# Fitting a nanobody to hydrophobic strands bordered by charge

This site on a type I restriction enzyme R protein N-terminal domain-containing protein mixes aliphatic and aromatic side chains with lysines, glutamates and exposed backbone. A binder has to cover the nonpolar surface while compensating the polar groups it takes out of water.

Target sequence: MAERPYNELIIHDQLIISLKQTIYRYPNEKYPYLKTYTNHPEKEKGIITQNDEFCYPDLIVIDLRNEKVIMVAEVETITTLNEEEAKEWKIFSSLSQHFALFYPKGYEFRIRELCRNIKIDSFLEYSEVEGKFKLEKKRIIF

Starting nanobody: QVQLQESGGGLVQAGGSLRLSCAASGSTDGLNYMGWYRQAPGKQREFVAISFGRIILIAGSVKGRFTISRDNAKNTVYLQMNSLEPEDTAVYYCNVNVNFKEYWGQGTQVTVSA

All structures here are computed models of the complex, and the binding outcomes are predictions drawn from them, not measurements. Numbering is sequential along each chain, without an antibody scheme, and residues belong to the nanobody unless marked as the target's.

Initially, CDR2 lies across target Y37, I47, I48, F54 and I62, while CDR1 and CDR3 meet around target L64. Each mutant is compared with the parent sequence, the best design so far.

## 1. G53Y+R54Y+I56V+A59K

Predicted affinity is far lower. In the parent sequence, G53 and R54 graze target E67, I56 rests on target I48 and F54, and the A59 backbone hydrogen-bonds to target E44. This CDR2 mutant has no reliable pose, so the cause is unresolved.

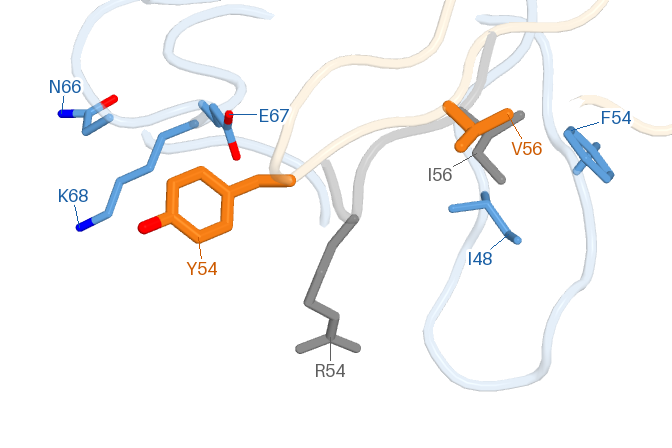
I56V and R54Y overlaid on the parent pose near target I48, F54 and E67, with old side chains gray, new ones orange and target residues blue. Here and below, any dashes link polar atoms that lie close in one sampled model; the text goes by what most predictions agree on, which may be fewer bonds.

## 2. I50M+F52V

This CDR2 pair is predicted to boost binding and is carried forward. F52 contacts target Y37, I62 and L64, whereas the smaller valine meets target I62 and E67. M50 only brushes target Y37, where isoleucine packs, and E102 loses its salt bridge to target K35. These thinner contacts do not explain the gain.

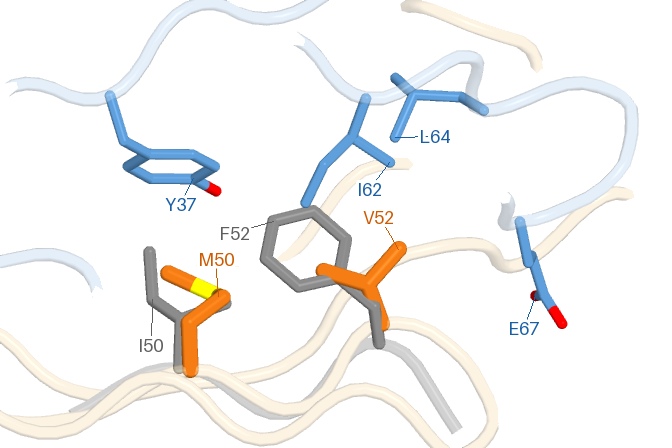
F52V and I50M beside target Y37, I62, L64 and E67.

## 3. N32Y+R54Y+I55G+L57V

The substitutions are predicted to diminish binding sharply, leaving no dependable pose. In the parent sequence, I55 lies against target I62 and K68, and L57 against target Y37 and I47. Shortening both may strip hydrophobic packing from CDR2, although the new tyrosines could also contribute.

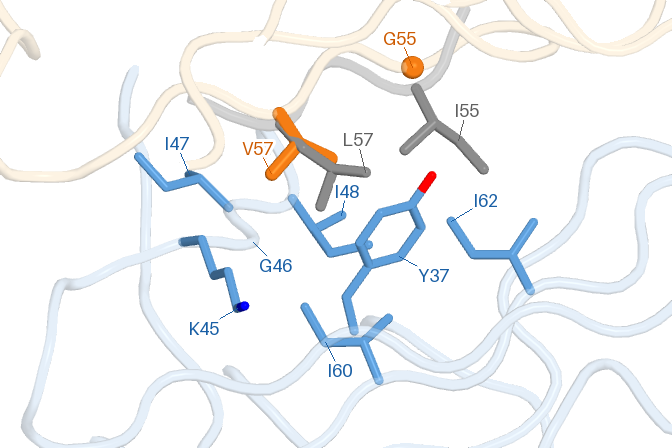
L57V and I55G overlaid on the parent pose near target Y37, I47 and I62.

## 4. I56L+L57D+I58V

Predicted affinity is much lower, and the mutant cannot be placed reliably. I56 and I58, which both contact target F54, receive conservative replacements. Aspartate is the likelier problem, since it would put a water-seeking carboxylate where leucine covers target Y37 and I47.

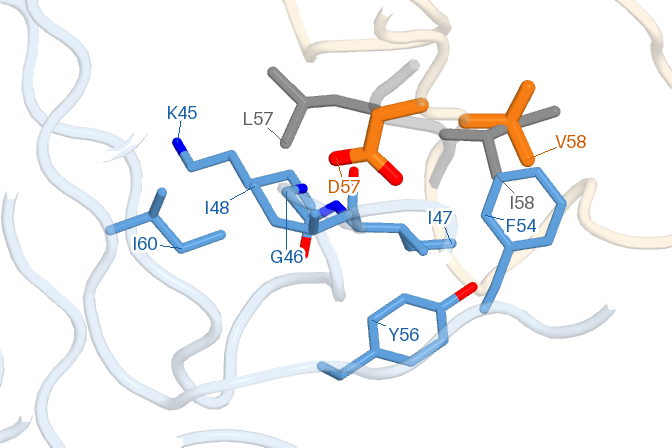
L57D and I58V overlaid on the parent pose near target I47, F54 and Y56.

## 5. G53L+I55L+L57D+N97D

A large drop in binding is predicted, with no trustworthy geometry. G53 and N97 have only glancing contacts in the parent sequence, while I55 and L57 pack directly on the target strands. Burying aspartate at 57 is again a plausible, unisolated cause.

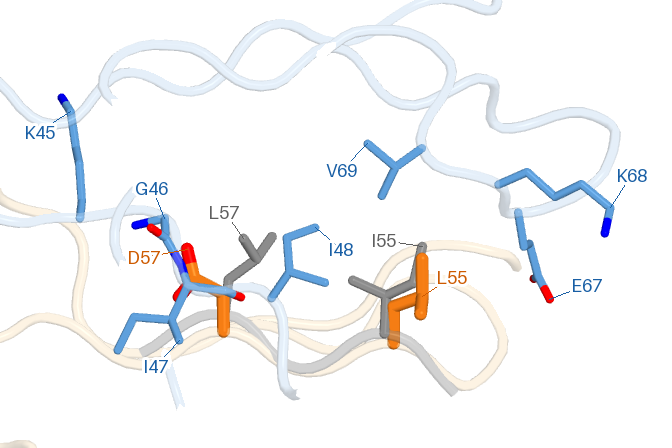
I55L and L57D overlaid on the parent pose near target I47, K68 and V69.

## 6. R54T+L57V

This pair is predicted to diminish binding greatly, and its pose is uncertain. Because R54 has no persistent target contact, suspicion falls on L57V. Valine remains hydrophobic but is shorter and branches nearer the backbone, so reaching target Y37 and I47 may require leucine's shape.

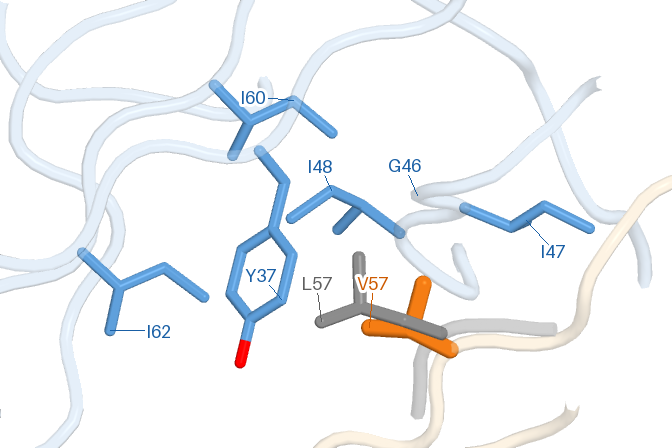
L57V overlaid on the parent pose near target Y37, I47 and I60.

## 7. N32T+L57K+F100Y

Predicted affinity is far lower, without a credible pose. N32 in CDR1 and F100 in CDR3 both contact target L64 in the parent sequence. Tyrosine preserves the ring at 100, whereas lysine at 57 brings charge into a nonpolar contact, probably the harsher change.

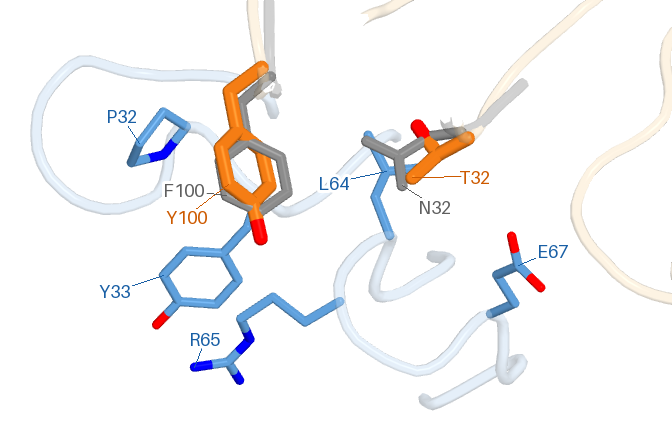
F100Y and N32T overlaid on the parent pose near target P32, Y33, L64 and R65.

## 8. Y33N+I55V+N97Y

Binding is predicted to diminish steeply even with L57 intact. The nanobody's Y33 ring normally lies on target K35 and L64, and I55 on target I62 and K68. Trimming these while enlarging residue 97 near target L64 may spoil the fit, but no reliable pose shows how.

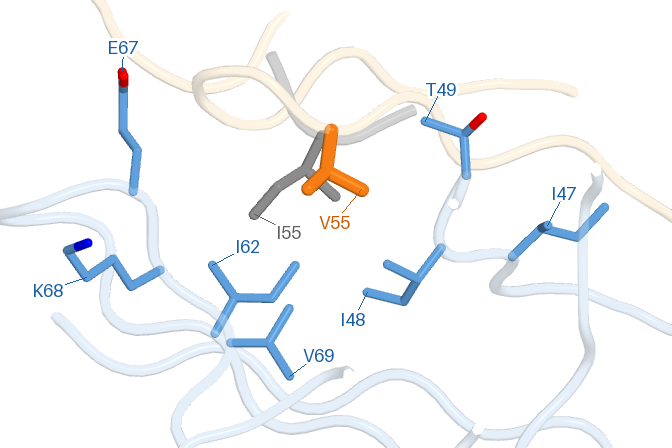
I55V overlaid on the parent pose near target I62, K68 and V69.

## 9. Y33N+G53V+L57R+F100M

The mutant has much lower predicted affinity and no settled pose. It removes two aromatic rings that contact target L64, adds bulk near target E67, and would place arginine against target Y37 and I47. Any of these could be costly.

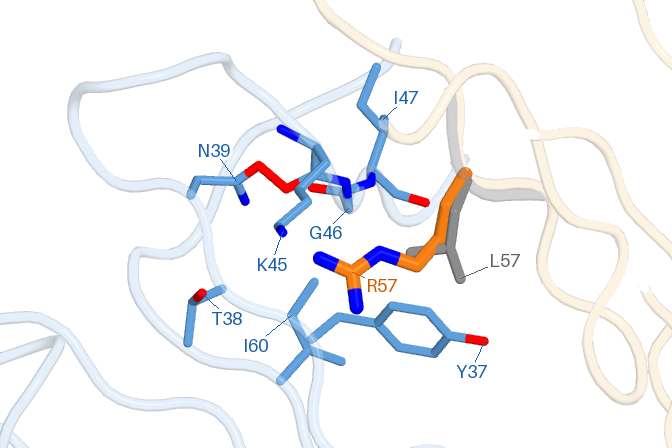
L57R overlaid on the parent pose near target Y37, K45 and I47.

## 10. N32K+Y33L+I58L+F100Y

Predicted affinity is higher, and this mutant becomes the parent sequence. Where N32 rests on target L64, K32 forms a salt bridge with target E67. L58 keeps the contact with target F54, while its backbone hydrogen bond goes to target G46 instead of Y56. L33 and Y100 retain their predecessors' partners. The new charge pair and backbone pairing are plausible contributors, though neither is isolated.

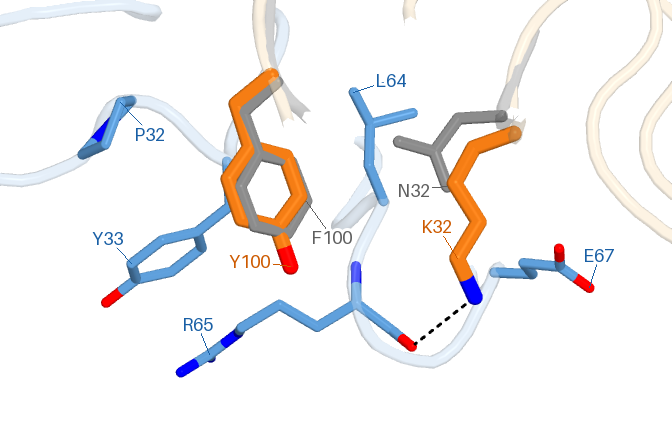
F100Y and N32K beside target P32, Y33, L64, R65 and E67.

## 11. K32M+V52Y+I55L+L57M

Together these are predicted to diminish binding severely. Neutral M32 loses the salt bridge to target E67, L55 keeps target I62 but loses K68 and V69, and M57 trades target I47 for K45. Y52 adds a hydrogen bond to the backbone of target L64, apparently too little to compensate.

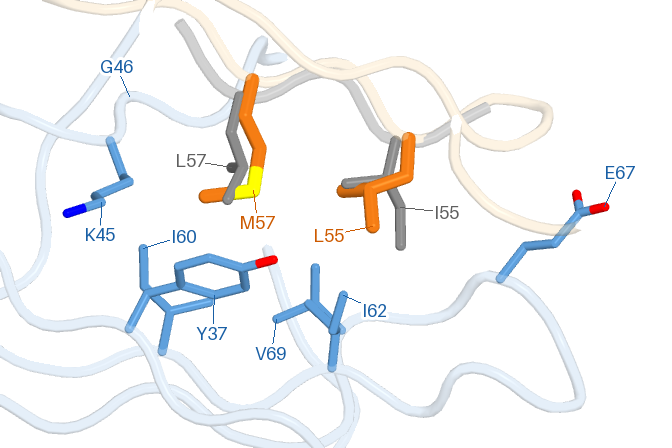
L57M and I55L beside target Y37, K45, I62 and V69.

## 12. M50L+A59N+N97D

This combination is predicted to boost binding and is adopted as the parent sequence. D97 keeps the contact with target L64 and adds a salt bridge to target K35. Where alanine only grazes target E44, N59 packs against it and forms a backbone hydrogen bond. L50 stays on target Y37. N97D also appears in mutant 5, so a losing combination need not condemn each of its members.

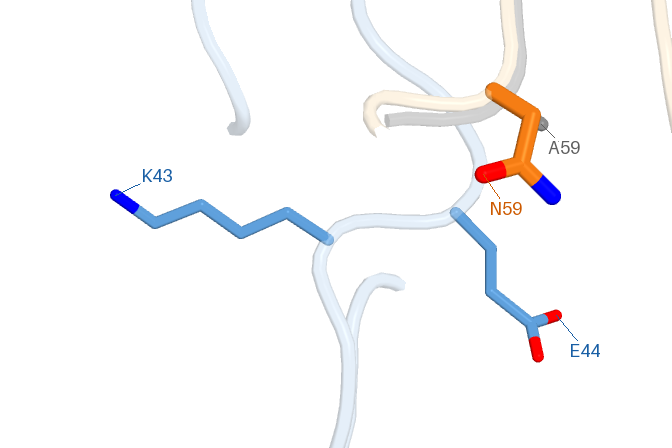
A59N beside target K43 and E44.

## 13. L50R+I56M+L58E

Predicted affinity falls far below that of the parent sequence, and no reliable pose emerges. L50 normally contacts target Y37, while I56 and L58 lie on target F54 and pair their backbones with target I48 and G46. Two new charges may be hard to accommodate against these aromatic rings.

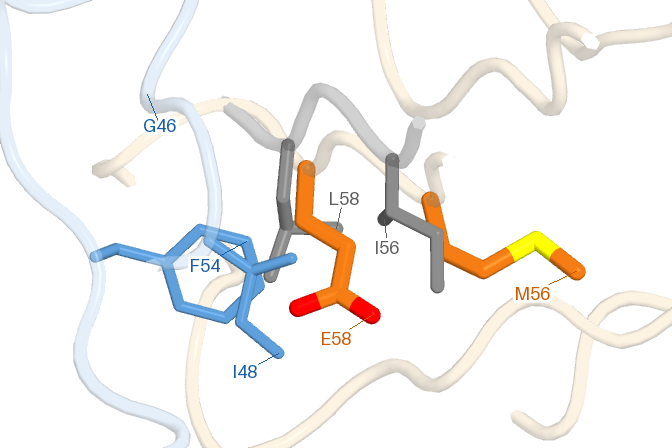
L58E and I56M overlaid on the parent pose near target G46, I48 and F54.

## 14. K32Y+L58S

Predicted affinity is lower. Y32 lies against target L64 and R65 but cannot replace lysine's salt bridge. S58 retains the backbone bond to target G46 and contact with target F54, although I56 loses its own contact with that ring. Both lost charge pairing and thinner packing may matter.

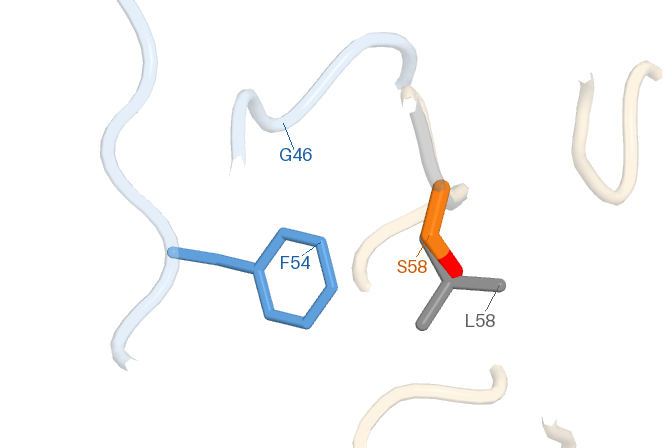
L58S beside target G46 and F54.

## 15. I55Y+N59R

The pair is predicted to diminish binding. The bulkier Y55 exchanges target I62 for I47. R59 keeps the backbone bond to target E44 and gains a salt bridge to target E42, but K32 loses its bridge to target E67. A new ion pair evidently does not ensure a net gain.

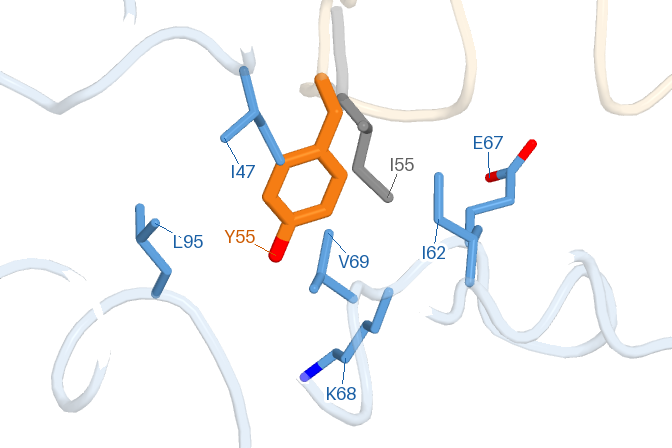
I55Y beside target I47, I62, K68 and V69.

## 16. K32E+Y100V

Lower affinity is predicted. E32 still touches target L64 but loses the salt bridge to target E67, which it may repel, and the hydrogen bond to the backbone of target R65. The smaller V100 keeps target P32 and Y33 but no longer reaches target L64.

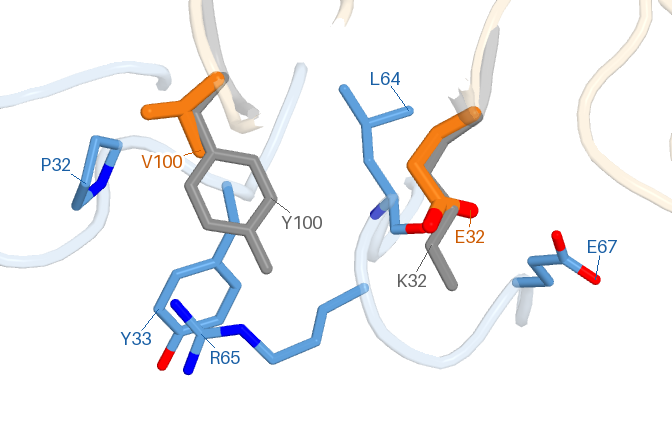
Y100V and K32E beside target P32, Y33, L64 and E67.

## 17. K32G+G53F

These substitutions are predicted to diminish binding greatly. G32 retains none of lysine's contacts. F53 packs against target E67, but V52 loses that contact, and I56 loses both its backbone bond to target I48 and its packing on target F54. The added ring may displace CDR2, though the two substitutions cannot be separated.

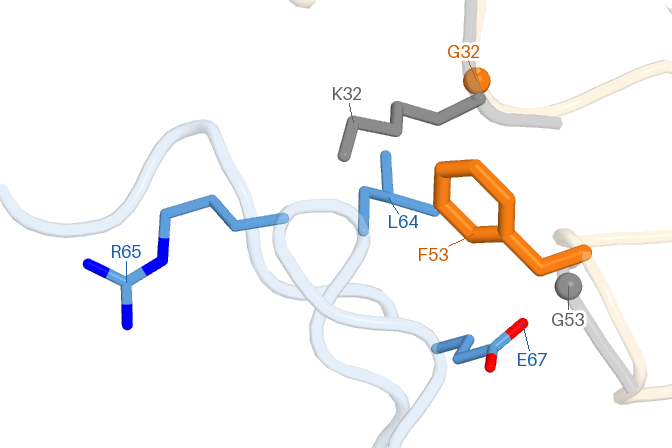
K32G and G53F beside target L64, R65 and E67.

## The resulting design

Mutant 12 is the best overall, with far higher predicted affinity than the starting nanobody. It carries N32K+Y33L+I50L+F52V+I58L+A59N+N97D+F100Y.

Final sequence: QVQLQESGGGLVQAGGSLRLSCAASGSTDGLKLMGWYRQAPGKQREFVALSVGRIILLNGSVKGRFTISRDNAKNTVYLQMNSLEPEDTAVYYCNVDVNYKEYWGQGTQVTVSA

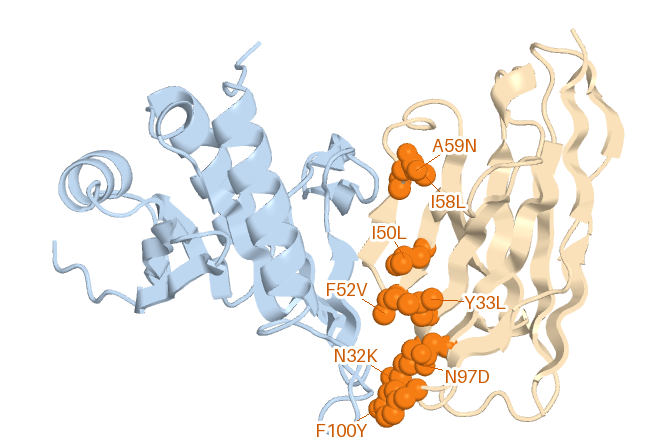
The final complex, with the target pale blue, the nanobody pale orange and side chains that differ from the start as orange spheres.

The predictions favor an aliphatic CDR2 core: L50 and L57 on target Y37, with L57 also reaching target I47; I55 on target I62, K68 and V69; and I56 and L58 on target F54. Backbone hydrogen bonds from positions 56, 58, 59 and 60 align this stretch with the target.

Around that core, they favor lysine at 32 opposite target E67, aspartate at 97 opposite target K35, modest hydrophobic side chains at 33 and 52 against target L64, and an aromatic ring at 100 over target P32 and Y33.

They disfavor replacing L57 or I55, even conservatively, enlarging G53, removing the positive charge at 32, or putting charge into the aliphatic core. Because every mutant combines substitutions, these preferences for individual positions remain inferences.